Side-chain replacements in a nanobody designed against a GntR family regulator

The target was a GntR family transcriptional regulator from Streptomycetaceae.

Target sequence: MPERSPRGTYLRLADALRAQISGDPTASLPSEAGLMELHGVSRTTVKRALDMIAAEGLIRSKPGIGWIVVGQEQKPPIFDQLAAMVAELNVGDPFPSEKHLTEQTGAARGTVRRALAQLEGAGILEVRHGKGRRVRALPAAQV

Starting nanobody, numbered sequentially along the chain: DVQLQASGGGSVQAGGSLRLSCVASQNVFNGIAAGWYRQVPGSQRERVALILAENLGYAGSVEGRFTISRDNAKNSIYLQMNNLKPEDSAVYYCRARAYGVYWGQGTQVTVSS

Structure prediction before any mutation:
Amino acid sequence: MPERSPRGTYLRLADALRAQISGDPTASLPSEAGLMELHGVSRTTVKRALDMIAAEGLIRSKPGIGWIVVGQEQKPPIFDQLAAMVAELNVGDPFPSEKHLTEQTGAARGTVRRALAQLEGAGILEVRHGKGRRVRALPAAQV
Amino acid sequence: DVQLQASGGGSVQAGGSLRLSCVASQNVFNGIAAGWYRQVPGSQRERVALILAENLGYAGSVEGRFTISRDNAKNSIYLQMNNLKPEDSAVYYCRARAYGVYWGQGTQVTVSS
């Protein structure tokens, strides 16, 4: 196969991502789809750039989260974030809406919905008809 | 690494108002919870106000008089305290829970009758 082009679009994207990571190492990287739209490039180009900077040890893939910067504190899984929110509340307190949780966590609506369903199934949250969710019980003291 | 700086305390007569501010060195007020707590000497620190996503919570003793707000662009939270009473006298602390828990150094509020 011919060598990769030295002027390849993925090399420019990789440089842009390195600069972004260096400028704000605490921020999460956009999704692959977000990078495609932001930079006007193909999915193949995005994957190559991400694979390159991952091979350099700057980022890694984390299921359910996406790409994360190596060496900084990571956001917990969405379930753990929601459980931490419950721990700040009292039994009977209203719990935030699906919409606001999506906005606050940056997670996909489906991911938030599944985490809410887990908390409901565990008896920690309850759904009130037409009134959203409330804290039914505090989670057990567990890691 | 993360520092919270509380300000806006002072002395005021009963019935007066004060606005507390808390500025964070990083964006920590959009994590899990943000709030204001207060403590008088010899007592436990009590939660006064809480922001958790779109939900606001208040201690019963301050409900209707105090308002918590957040300005994400300034990494800040605020506590507007109206109709102050002598029992509101305390050191007020801001707190953020993100992936860790962070406290401000406190600001003194003194309400004289």

All structures and binding changes here were computed predictions, not measurements.

The first mutant, R97->S in the nanobody's CDR3, was predicted to impair binding. The arginine had lain against the target's helical residue E88 and formed a salt bridge with it. With serine, the complex could not be modelled reliably, so the new contacts were unknown, but such a short side chain may have struggled to reach the glutamate. The starting design remained the baseline.

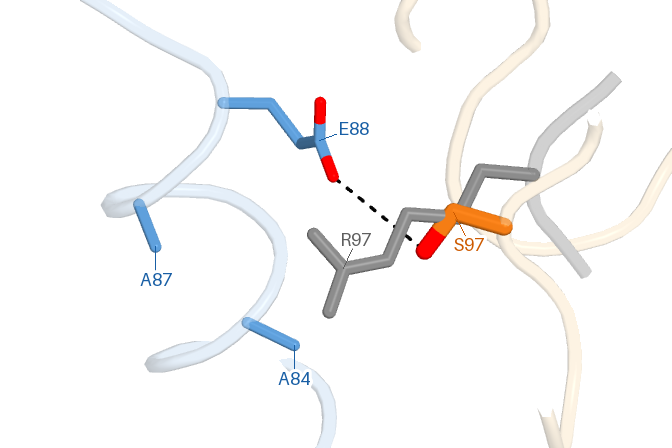
R97->S near target residues A84, A87 and E88, with the old side chain in gray, the new one in orange and the target's residues in blue. Throughout, dashed lines are the polar contacts of just the one model drawn; only those that persist from model to model count as bonds in the text.

Pairing I32->L in CDR1 with G100->E in CDR3 gave stronger predicted binding. Isoleucine had touched the target's Q81, A84 and M85, and leucine kept Q81 and M85. Glycine had made no consistent contact, whereas E100 rested against the target's E73 and shared a backbone hydrogen bond with it, despite their like charges. The nanobody's Y99 also reached target Q81. The added contacts may have outweighed the repulsion, though neither replacement could be credited alone. Both entered the baseline.

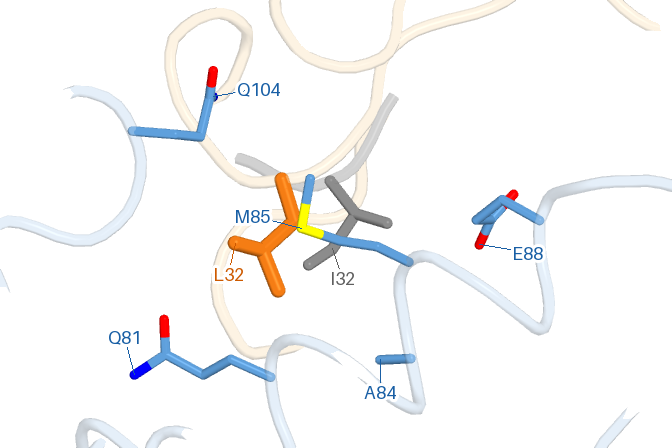
I32->L with target residues Q81, A84, M85, E88 and Q104.

With L32->V, predicted binding was much weaker. Leucine had sat against Q81 and M85 on the target helix, and the valine mutant yielded no trustworthy binding arrangement. Valine is a carbon shorter and branches right beside the backbone, so it plausibly fitted that surface less well. Leucine stayed.

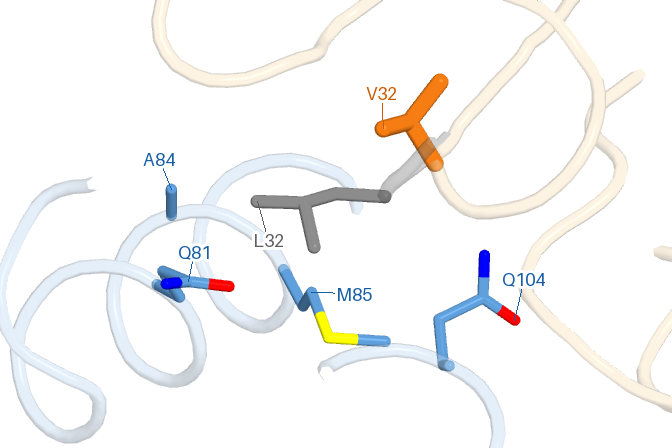
L32->V, superimposed on the earlier design's pose, with target residues Q81, A84, M85 and Q104.

N55->L in CDR2 was predicted to improve binding. Asparagine had hydrogen-bonded to the backbone of target P94. Leucine gave that up and lay along the target's P94, F95 and P96 instead. This loop offers proline and phenylalanine rings, and covering them with a nonpolar side chain was probably worth more than the hydrogen bond. L55 was carried forward.

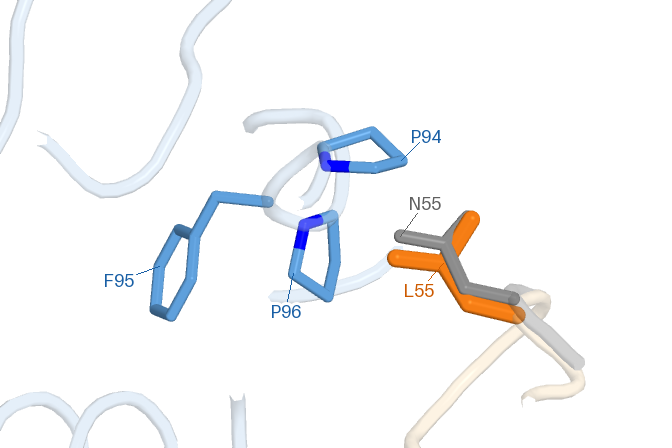
N55->L beside the target's P94, F95 and P96.

The CDR1 replacement A33->M was predicted to impair binding severely. Alanine had touched target E88, and methionine reached both E88 and M85, while the neighboring L32 picked up target Q104 and T105. However, the nanobody's N30 lost its backbone hydrogen bond to Q104, and its L50 and L52 lost contact with E88. The larger side chain seemed to have pushed its neighbors out of position, and the baseline kept alanine.

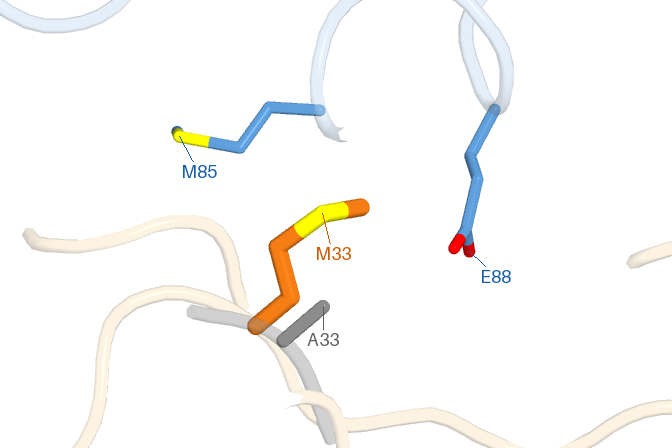
A33->M with target residues M85 and E88.

Predicted binding was stronger after G31->R, also in CDR1. The backbone hydrogen bond that glycine had made with target Q104 survived, and arginine added a salt bridge to target E73. A long, positive side chain suited this acidic neighbor, and the gain probably came from adding a charge pair while preserving the existing bond. R31 joined the baseline.

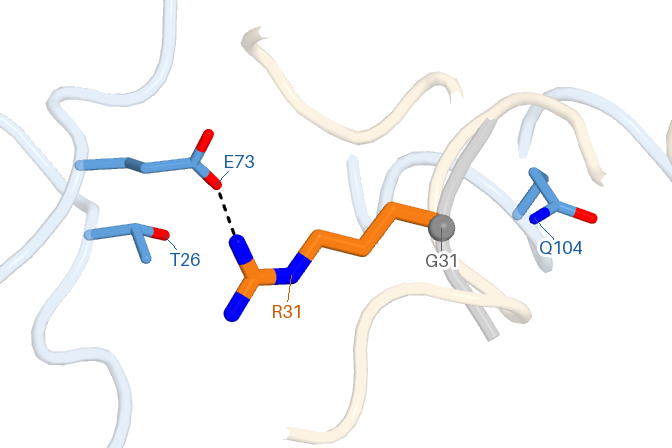
G31->R with the target's T26, E73 and Q104.

A mutant combining R31->H in CDR1 and A53->W in CDR2 had far weaker predicted binding. R31 had linked to target E73 and Q104, and A53 had rested on target P96. The mutant could not be placed on the target with any confidence. Histidine is shorter than arginine and mostly uncharged, and tryptophan needs far more room than alanine, so either could have been responsible. Neither was kept.

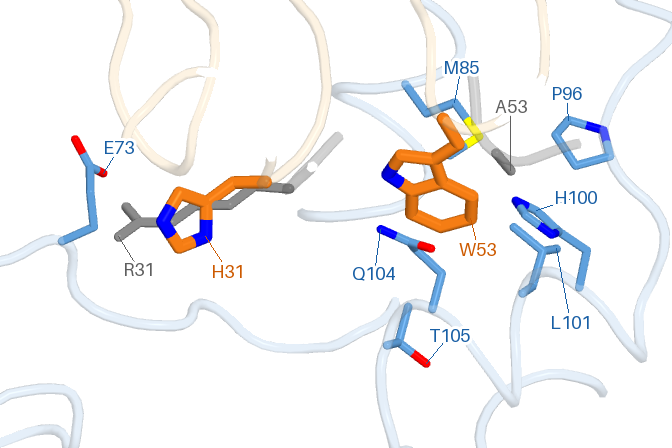
A53->W and R31->H among target residues E73, M85, P96, H100, L101, Q104 and T105.

Together, L32->F in CDR1 and L52->V in CDR2 were predicted to impair binding sharply. Like the leucines before them, F32 touched target Q81 and M85, and V52 touched target M85, L89 and P96. Elsewhere, the nanobody's E54 lost a hydrogen bond to target H100, its E100 moved away from target E73, and its Y99 gained target Q74. These contacts did not clearly explain so large a drop, although changing side-chain size at two sites around M85 may have spoiled the fit. The baseline was unchanged.

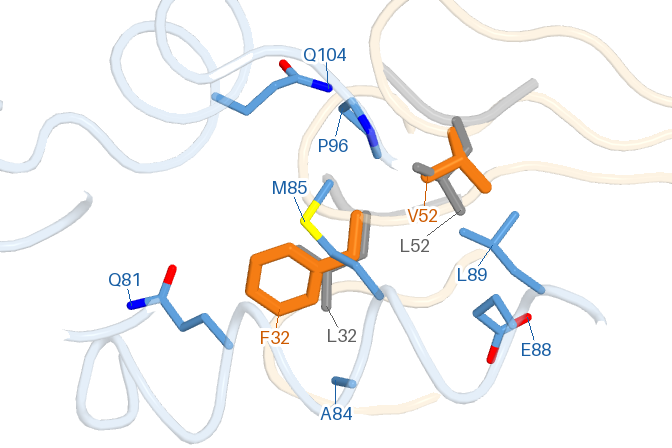
L52->V and L32->F with target residues Q81, A84, M85, E88, L89, P96 and Q104.

R95->I in CDR3 left predicted binding far weaker. The arginine had formed a salt bridge with target E88, while isoleucine found no lasting partner on the target. A shorter hydrocarbon side chain cannot balance a carboxylate, which suggested that this charge pair was an important anchor. R95 was retained.

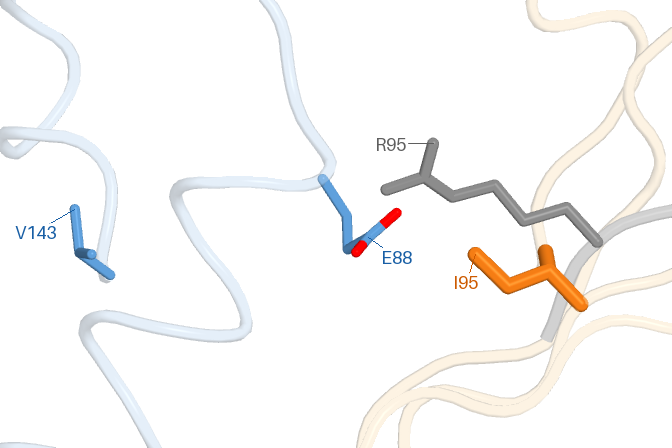
R95->I with the target's E88 and V143.

Two CDR2 replacements, L52->I and G57->L, were jointly predicted to improve binding. I52 stayed against target M85 and L89 but no longer touched P96. Where glycine had offered no stable contact, L57 covered target D93 and P94. The nanobody's E54 also exchanged its hydrogen bond to target H100 for one to S97. Wider coverage of the loop already held by L55 was a plausible cause, but the replacements were not tried separately. Both went into the baseline.

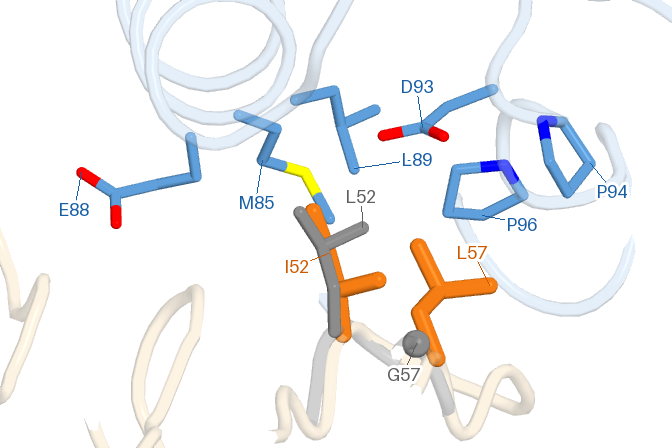
L52->I and G57->L with target residues M85, E88, L89, D93, P94 and P96.

R97->N in CDR3 made little difference to predicted binding. In this baseline, arginine touched target A84 and E88 and formed a salt bridge with the latter. Asparagine hydrogen-bonded to E88 instead, while the nanobody's Y99 and E100 lost their backbone hydrogen bonds to target E73 and E100 stopped resting on it. A neutral partner for E88 apparently sufficed here. Serine may have been too short for that role, though it was tried in an earlier background. The baseline kept R97.

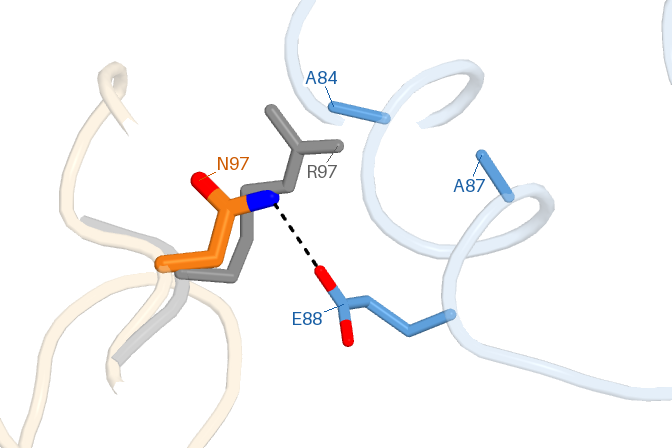
R97->N near the target's A84, A87 and E88.

Predicted binding was also about the same with L32->Q. Glutamine preserved leucine's contact with target M85, hydrogen-bonded to the backbone of target Q81 where leucine had only touched that residue, and made a backbone hydrogen bond with target Q104. Meanwhile, the nanobody's N30 and Y99 lost their backbone hydrogen bonds to Q104 and E73, respectively. Gains and losses seemed to cancel, suggesting that this position could accept a polar side chain of suitable reach. L32 stayed.

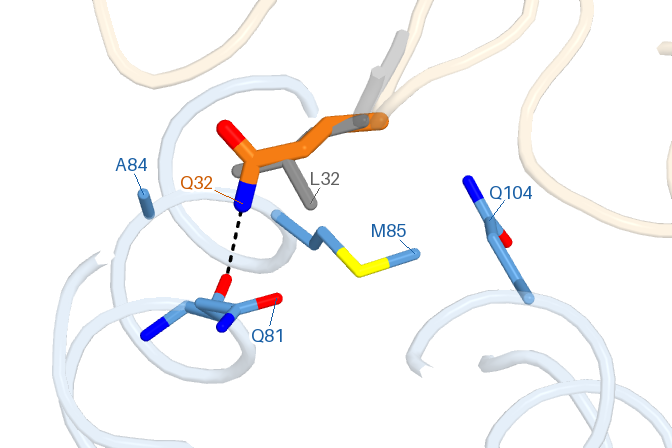
L32->Q with target residues Q81, A84, M85 and Q104.

The CDR2 pair A53->E and E54->M was predicted to impair binding. E53 spread beyond alanine's contact with target P96 to reach M85, L101 and Q104. M54 still touched target H100, but lacked the original glutamate's contact with P96 and its hydrogen bonds to S97. The nanobody's N30 and R31 also lost their backbone hydrogen bonds to Q104. Crowding a charge into a largely nonpolar spot could have hurt, as could removing the bonds to S97, and the two effects could not be separated. Both replacements were dropped.

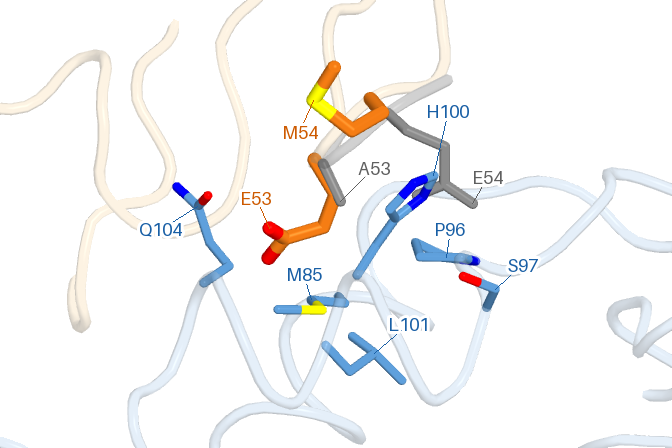
A53->E and E54->M with target residues M85, P96, S97, H100, L101 and Q104.

Y99->E in CDR3 left predicted binding essentially unchanged. Tyrosine had lain across the target's T26, E73, K75, P76 and Q81, with a backbone hydrogen bond to E73. Glutamate held none of these consistently, and the nanobody's E100 and Y102 lost their hydrogen bonds to E73 as well, with E100 no longer lying against it. The contacts did not account for the neutral result, but it suggested that this edge contributed less than its size implied. Y99 remained in the baseline.

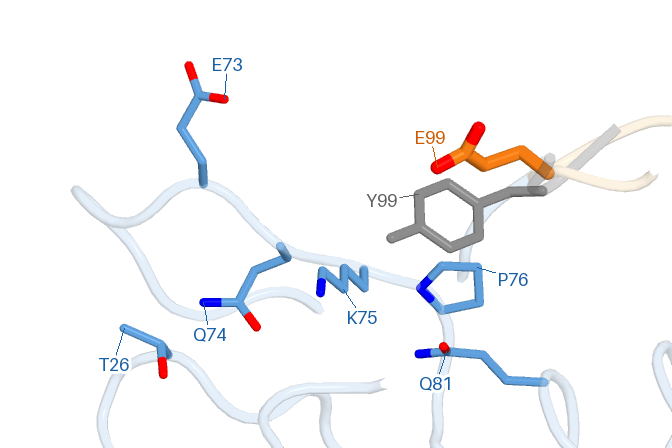
Y99->E with the target's T26, E73, Q74, K75, P76 and Q81.

Tried again on the current baseline, L32->V gave weaker predicted binding, though the drop was smaller than before. Valine touched target A84 and M85 but lost leucine's contact with Q81, while the nanobody's Y99 gained target Q74. Leucine and glutamine had both reached Q81, which fitted the idea that valine was too short. Reaching it was no guarantee, since the F32 double mutant had done so too. Leucine was kept.

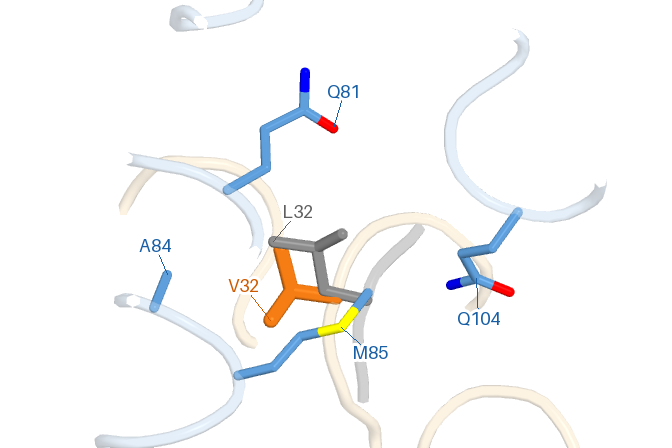
L32->V in the later baseline with target residues Q81, A84, M85 and Q104.

N30->Q in CDR1 had no appreciable effect on predicted binding. Both residues made the same backbone hydrogen bond with target Q104, so lengthening the side chain probably changed little that the target could sense. N30 stayed.

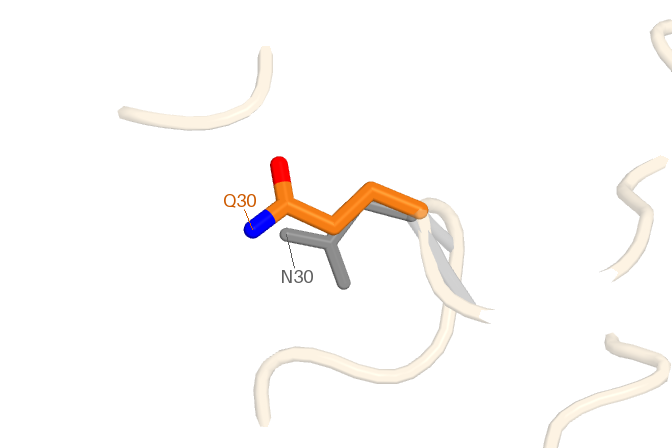
N30->Q, with no target residue close enough to be drawn.

The best design overall carried G31->R, I32->L, L52->I, N55->L, G57->L and G100->E. Its predicted binding was far stronger than that of the starting nanobody, and its interface was modelled with confidence.

Final sequence: DVQLQASGGGSVQAGGSLRLSCVASQNVFNRLAAGWYRQVPGSQRERVALIIAELLLYAGSVEGRFTISRDNAKNSIYLQMNNLKPEDSAVYYCRARAYEVYWGQGTQVTVSS

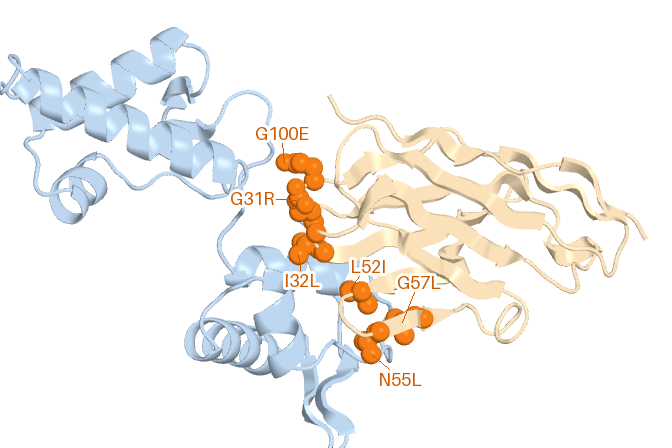
The final complex, with the target in pale blue, the nanobody in pale orange and the side chains that differ from the start as orange spheres.

Taken together, the predictions favored a binder that supplied partners for the target's E88 and covered the nonpolar surface beside it. At E88, they favored arginine at nanobody position 95 and arginine or asparagine at 97, with a small A33 and the framework R47 alongside. Over target M85 and L89, they favored leucine or glutamine at nanobody position 32 and leucine or isoleucine at 52. Along the target's D93 to P96 loop, they favored leucine at 55 and, with less certainty, at 57, while the best design retained a small A53 and an E54 able to hydrogen-bond to target S97.

The nanobody's backbone at positions 30 and 31 held target Q104. Arginine was favored over glycine at 31, although its salt bridge to target E73 was absent from the final model, and the side chains at 30 and 99 tolerated the replacements tried. The predictions argued against valine at 32, methionine at 33, isoleucine at 95 and serine at 97. Larger residues at 53 and the F32/V52 combination also looked unfavorable, though that evidence came only from double mutants.